# Nanobody substitutions against a Frigidibacter DUF2087 protein

The target was a DUF2087 domain-containing protein from Frigidibacter. Its site was largely helical, mixing tyrosines and aliphatic side chains with positively charged ones.

Target sequence: MLDKTITNALLALRAQIIRENLDGLEHVNALLIQRGIDPAAQHVRRKIPVDSCKQREVKMIVLEALRGGAKRPAEIGAHFIACKPEVAPDRAMLRVYRAIYKMRDGGAVVKDGGAWRLAQ

Starting nanobody: QVQLVESGGGSVQAGGSLRLSCAASGNTSSIDFVGWFRQAPGKEREGVAALNLGNRKPYYADSVKGRFTVSLDNAKNTVYLQMNSLKPEDTALYYCAATDIGGVDDPEEVDIYQYWGQGTQVTVSA

Here is the predicted structure of the unmutated complex.
């Protein structure tokens, strides 16, 4: 009973880590393996499906990346690549920078040191 | 499309000078910045100098400021990098690059440039 409750909590945490791209997946997988559960057999979809995010415009990807606060361009690039993994990293960063500067000129974002944030 | 061809590289003794050329061809009217970059063996590519083509404002890395000068010959569609007081630490493969992104705050940032030349070697011996 307690062991099943702990196992269910680990599976729920693992699903949340994957969906939200959080740290700690390797630790949770290790705990599941210790309990005889194969993490590779678990089917967890990301919160934003790759196919729907794949069609998303760069501006929207940038806005979504910045909703949690200021982000460095490399962090925004990581969000872009997660949505469009077929795009080479150097091409992804070019698209991100082009969008950022266009959005700055339109007043949607501002530079905050080495990072960018939504304008207030 | 824009094509960039560097020339003017070579070997020189410390204290010497070289002038690199970046000849641009193709649809060059959309280009807002030209940058010079260098990469020494085992190191990351780094920005050296850049030129805003609209207002002719130059940008320089601290390591080259006062020694290097970037300029434009608009009639020849060519950007130059005059390198004076060369040091062995300036030894690298030098690239020119161009972007149509305007109003850039950090023109030394490699990731804003979409067109690149093949590079020209500069070797400075002690």
């Amino acid at each position: 009973m307690l062991d099943k409750t702990i196992t269910n909590a680990l599976l729920a945490l693992r699903a949340q880590i994957i969906r939200e791209n959080l740290d700690g997946l390797e630790h949770v997988n290790a705990l599941l393996i210790q309990r005889g559960i194969d993490p590779a057999a678990q089917h967890v979809r990301r919160k934003i499906p790759v196919d729907s995010c794949k069609q998303r415009e760069v501006k929207m990807i940038v806005l979504e990346a910045l909703r949690g606060g200021a982000k460095r361009p490399a962090e925004i690039g990581a969000h872009f690549i997660a949505c469009k993994p077929e795009v080479a990293p150097d091409r992804a960063m070019l698209r991100v920078y082009r969008a950022i500067y266009k959005m700055r000129d339109g007043g949607a974002v501002v530079k905050d040191g080495g990072a960018w944030r939504l304008a207030q | 499309q824009v094509q960039l061809v560097e020339s003017g590289g070579g070997s020189v003794q410390a204290g010497g000078s070289l002038r690199l050329s970046c000849a641009a061809s193709g649809n060059t009217s959309s280009i807002d910045f030209v940058g010079w970059f260098r990469q020494a063996p085992g190191k990351e590519r780094e920005g050296v100098a850049a030129l805003n083509l609209g207002n002719r404002k130059p940008y320089y890395a601290d390591s080259v400021k006062g020694r290097f000068t970037v300029s434009l010959d608009n009639a020849k569609n060519t950007v130059y990098l005059q390198m004076n007081s060369l040091k062995p630490e300036d030894t690298a493969l030098y690239y020119c690059a161009a972007t149509d992104i305007g109003g850039v705050d950090d023109p030394e940032e490699v990731d804003i440039y979409q067109y690149w030349g093949q590079g020209t070697q500069v070797t400075v011996s002690a």

All structures and binding effects here were computed, and none was tested experimentally. Numbering is sequential along each chain, without an antibody scheme.

The starting binder engaged the site through CDR3, covering target Y97 and Y101 while its aspartates paired with target R98, R104 and K111. Each round made substitutions in the parent sequence, meaning the best binder so far, and was judged against it.

## Round 1: D to L at position 100

The leucine variant was predicted to bind far worse and was dropped. Binder D100 had formed a salt bridge with target R98, which leucine cannot do. That loss plausibly explained why the variant had no reliable binding pose.

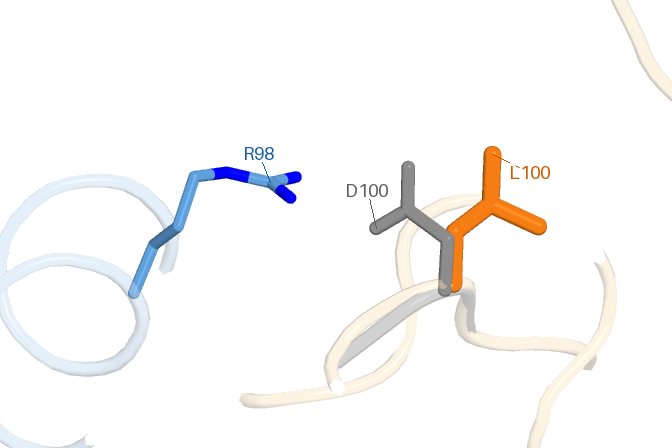
D to L at position 100, overlaid on the parent pose near target R98, with the old side chain gray, the new orange and target residues blue. These views use one predicted model apiece and draw its polar contacts as dashes; the description keeps to bonds found in a majority of the models.

## Round 2: G to D at position 102, Y to I at 113, Q to D at 114

According to the model, this set likely weakened binding greatly, and it was discarded. Binder G102 and Y113 had only grazed the target, whereas Q114 lay against target L94 and hydrogen-bonded to R98. A shorter aspartate may have fallen out of reach, but no dependable pose emerged to check this.

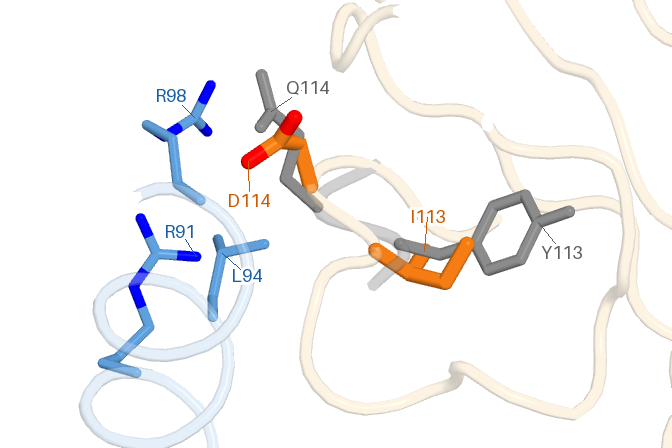
Q to D at position 114 and Y to I at 113, overlaid near target R91, L94 and R98.

## Round 3: G to R at position 54

This substitution boosted predicted affinity and entered the parent sequence. Neither glycine nor arginine at this CDR2 position touched the target consistently, so the contacts did not explain the gain.

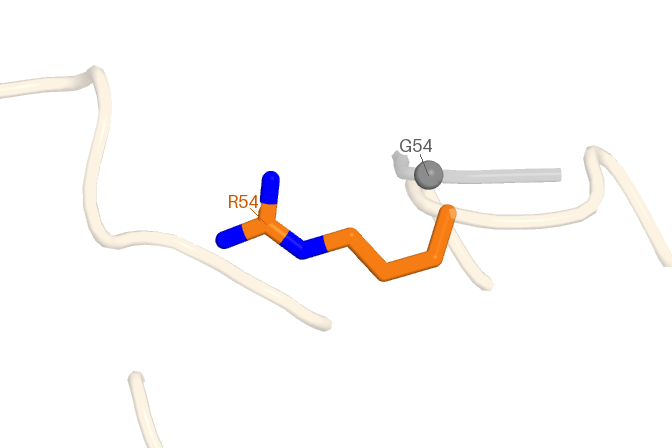
G to R at position 54, with no target residue close enough to draw.

## Round 4: G to S at position 103, V to P at 104, D to H at 111

This variant was expected to bind about equally and was not adopted. Binder S103 kept the backbone hydrogen bond to target R104, P104 stayed on target Y101, and H111 still met target M93 and Y97. Elsewhere, binder I101 lost its contact with target Y97, and binder D106 its salt bridge to target K111.

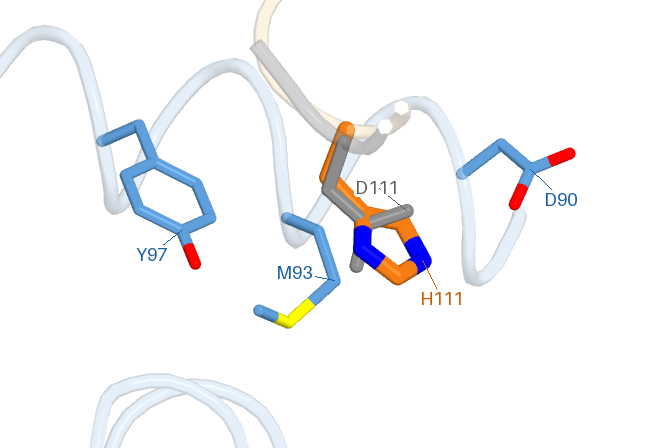
D to H at position 111, beside target D90, M93 and Y97.

## Round 5: G to P at position 103, E to Y at 109, I to K at 112

The model suggested much weaker binding, so the parent sequence stayed. Binder G103 had hydrogen-bonded to target R104, while E109 and I112 rested on target Y97. The variant could not be placed reliably. Proline may have constrained the loop, or either other substitution may have disturbed packing on the tyrosine.

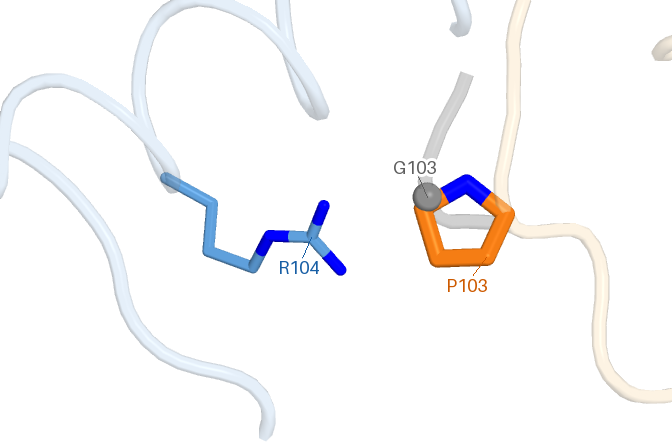
G to P at position 103, overlaid near target R104.

## Round 6: D to S at position 32, G to K at 102, I to V at 112

These substitutions left predicted affinity about level and were not kept. Binder position 32, in CDR1, still lacked a stable contact, and K102 brushed target Y101 and R104 as glycine had. The smaller binder V112 still reached target Y97, although binder I101 no longer did.

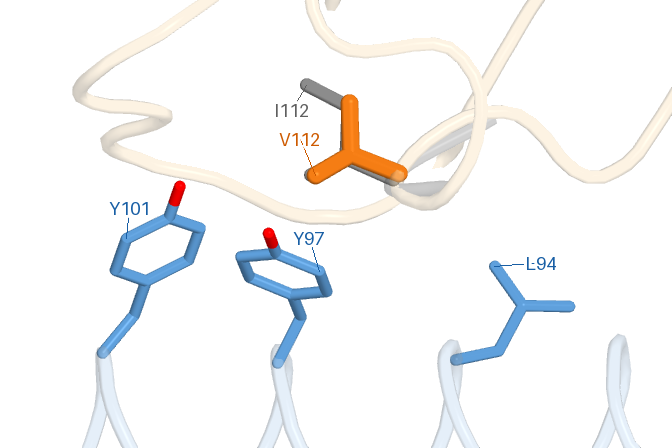
I to V at position 112, beside target L94, Y97 and Y101.

## Round 7: E to W at position 109

The tryptophan variant was predicted to bind far worse and was rejected. Binder E109 had leaned on target Y97, and its replacement gave no trustworthy pose. Excess bulk, or lost negative charge near a basic surface, could have been responsible.

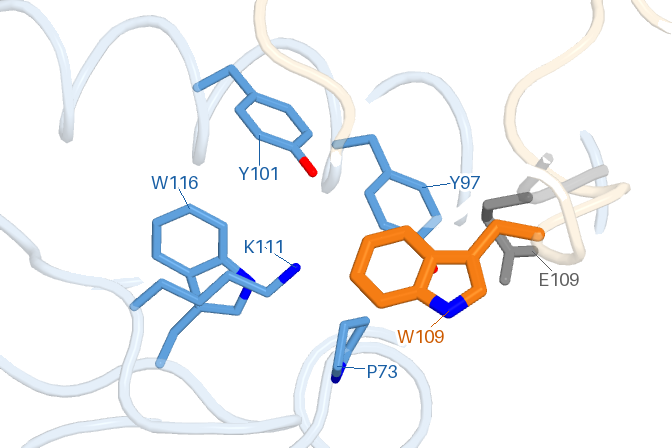
E to W at position 109, among target P73, Y97, Y101, K111 and W116.

## Round 8: I to V at position 101, V to S at 104, Y to N at 113

Going by the model, this trio likely diminished binding severely, and it was dropped. Binder I101 had nestled against target Y97, R98 and Y101, with V104 also on Y101 and Y113 skimming target L94. Shrinking all three perhaps removed too much nonpolar surface, though the variant's pose was uncertain.

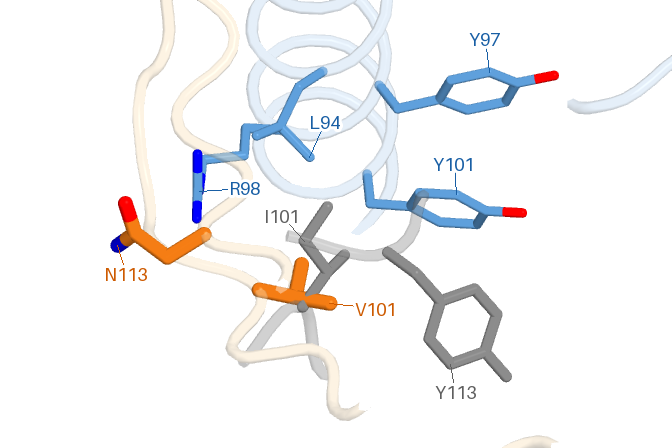
I to V at position 101 and Y to N at 113, overlaid near target L94, Y97, R98 and Y101.

## Round 9: I to D at position 101, V to W at 104, D to E at 106

This combination badly compromised computed affinity and was set aside. It put charge and bulk where binder I101 and V104 had covered target Y101, and lengthened the acid paired with target K111. No credible pose resulted, and the three effects could not be separated.

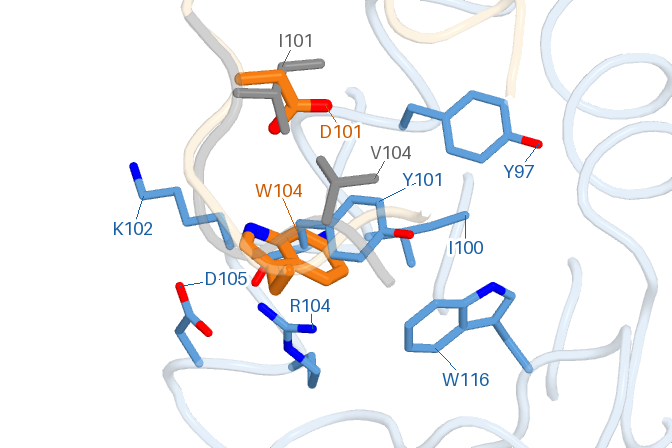
I to D at position 101 and V to W at 104, overlaid near target Y97, Y101 and R104.

## Round 10: D to E at position 100, G to I at 103, D to M at 111

This variant was expected to bind far worse and was discarded. The original residues had engaged target R98, R104 and the M93/Y97 patch, respectively, but the new contacts could not be established. Position 100 kept its charge, so altered reach there or either new hydrophobic residue may have been at fault.

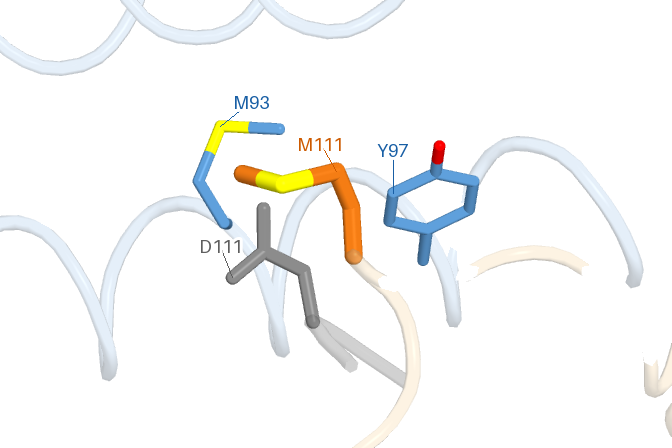
D to M at position 111, beside target M93 and Y97.

## Round 11: G to S at position 102, D to S at 111, I to L at 112

The model indicated little effect on binding, and the parent sequence stood. Binder position 102 remained peripheral. S111 kept target Y97 but lost M93, while L112 touched target Y101 as well as Y97, possibly an even trade.

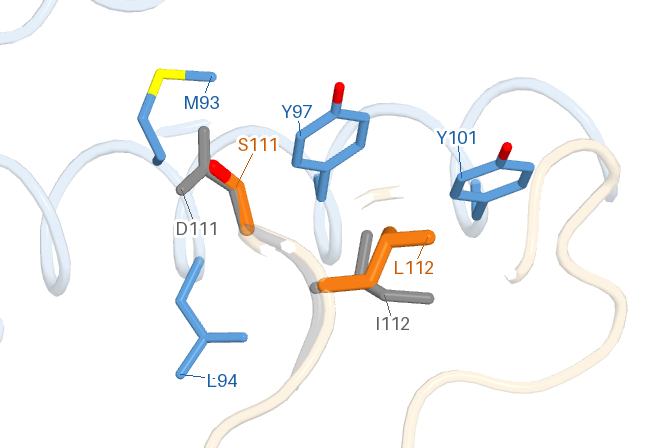
D to S at position 111 and I to L at 112, with the parent overlaid on the new pose near target M93, L94, Y97 and Y101.

## Round 12: G to Y at position 102, G to W at 103, E to M at 109

These substitutions sharply reduced predicted affinity and were rejected. Both binder glycines had sat by target R104, and E109 against target Y97. With no convincing pose, crowding by the aromatic rings and loss of the glutamate both remained possible causes.

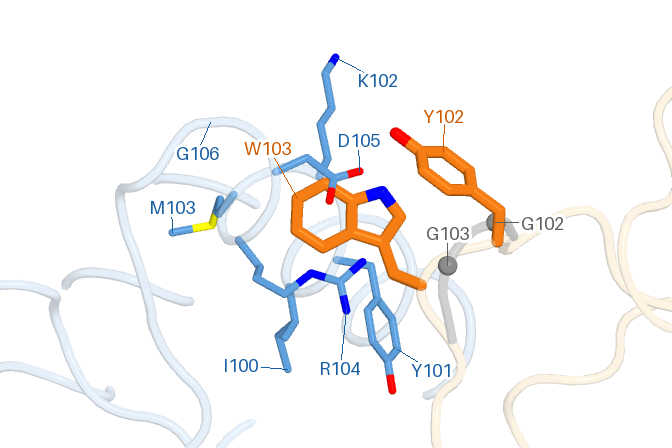
G to W at position 103 and G to Y at 102, overlaid near target residues including Y101 and R104.

## Round 13: V to K at position 104

The lysine variant was modelled as binding far worse and was dropped. Binder V104 had offered target Y101 a compact nonpolar surface. A long, positive side chain presumably fitted poorly there, close to target R104, and no reliable pose emerged.

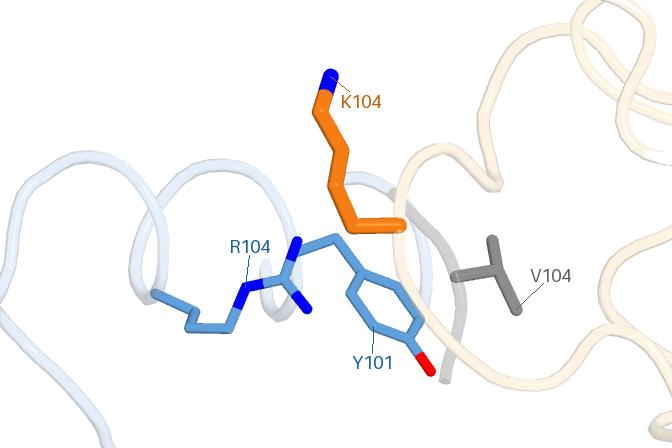
V to K at position 104, overlaid near target Y101 and R104.

## Round 14: D to N at position 32, D to H at 111, Q to E at 114

According to the model, this set likely enhanced binding, and all three were carried forward. Binder E114 stayed against target L94 and replaced a hydrogen bond to R98 with salt bridges to target R91 and R98. H111 retained target M93 and Y97, and position 32 still made no lasting contact. The charge pairing was the likeliest explanation, but it was not tested alone.

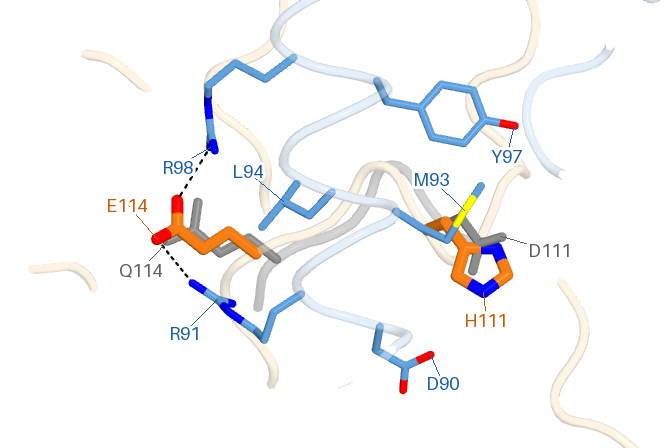
D to H at position 111 and Q to E at 114, beside target R91, M93, L94, Y97 and R98.

## Round 15: T to I at position 28, L to T at 53, G to S at 103

These substitutions lowered predicted affinity and were not kept. Binder positions 28 (CDR1) and 53 (CDR2) lacked stable contacts before and after. S103 added a hydrogen bond to target R104 alongside the backbone one, but binder D106 lost its bridge to target K111. These mixed changes did not clearly explain the decline.

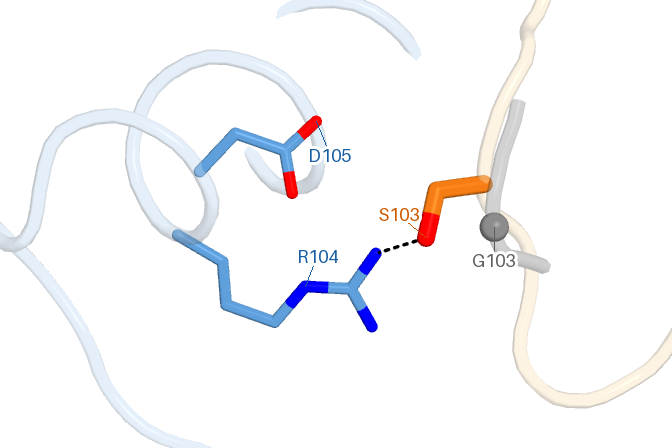
G to S at position 103, beside target R104 and D105.

## Round 16: G to S at position 103, V to P at 104, E to L at 108

This variant was predicted to bind better and became the parent sequence. Binder S103 and P104 preserved the contacts with target R104 and Y101, and position 108 had no consistent partner either way. Binder D105 gained a hydrogen bond to target Y101 and packing against Y101 and K111. It lost its salt bridge to target R104, as did binder D106 with target K111.

S103 and P104 had also appeared in round 4 without a gain, so the benefit may have depended on L108 or the changed background.

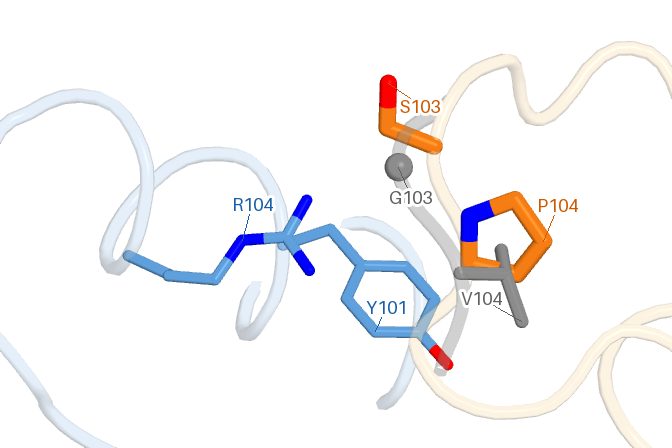
G to S at position 103 and V to P at 104, beside target Y101 and R104.

## Round 17: N to K at position 32, H to D at 111, E to Q at 114

The model pointed to weaker binding, and the parent sequence was retained. Contacts at binder positions 32 and 111 were unchanged. Q114 kept target L94 but traded the salt bridges to target R91 and R98 for a hydrogen bond to R98, supporting, without proving, the value of glutamate there.

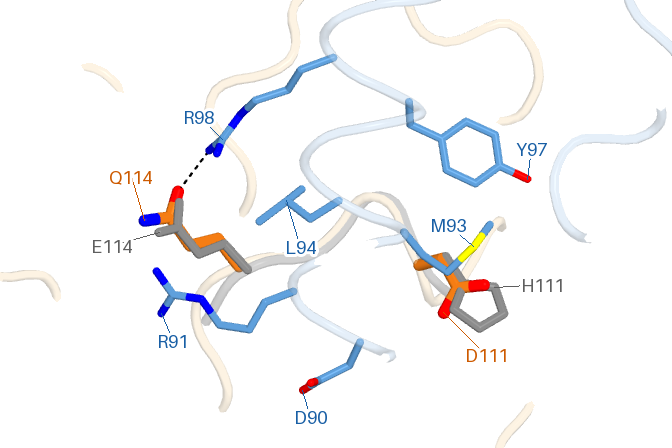
H to D at position 111 and E to Q at 114, beside target R91, M93, L94, Y97 and R98.

## The resulting design and the target's preferences

The best design came from round 16: QVQLVESGGGSVQAGGSLRLSCAASGNTSSINFVGWFRQAPGKEREGVAALNLRNRKPYYADSVKGRFTVSLDNAKNTVYLQMNSLKPEDTALYYCAATDIGSPDDPLEVHIYEYWGQGTQVTVSA

It carried N32, R54, S103, P104, L108, H111 and E114. Its interface was modelled with confidence, and it was predicted to bind far better than the start.

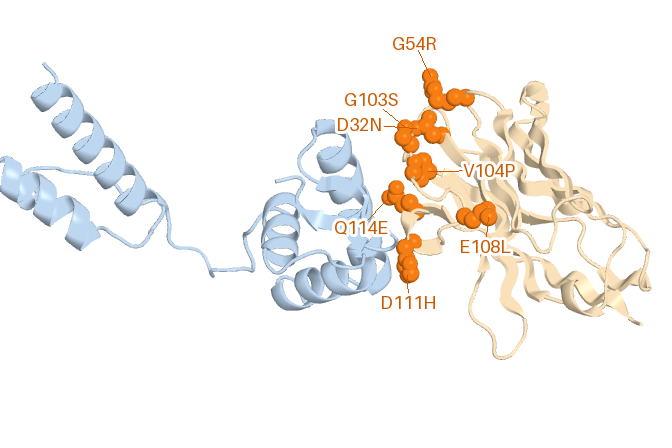
The final complex, with the target pale blue, the binder pale orange and substituted side chains as orange spheres.

The predictions favored a CDR3 that covered the target's tyrosines and met its basic residues with acids. Binder D100 paired with target R98, E114 with target R91 and R98, and D105 with target K111 while also hydrogen-bonding to Y101. Target Y101 suited compact nonpolar partners, namely binder I101 and valine or proline at 104. Target Y97 was covered by binder E109, an aliphatic residue at 112 and a fairly tolerant position 111. Glycine or serine at binder 103 preserved the backbone bond to target R104.

The clearest things to avoid, each predicted to be damaging alone, were leucine at 100, lysine at 104 and tryptophan at 109. Bulky residues or proline at 103 and smaller or charged residues at 101 also fared poorly, though only ever alongside other substitutions.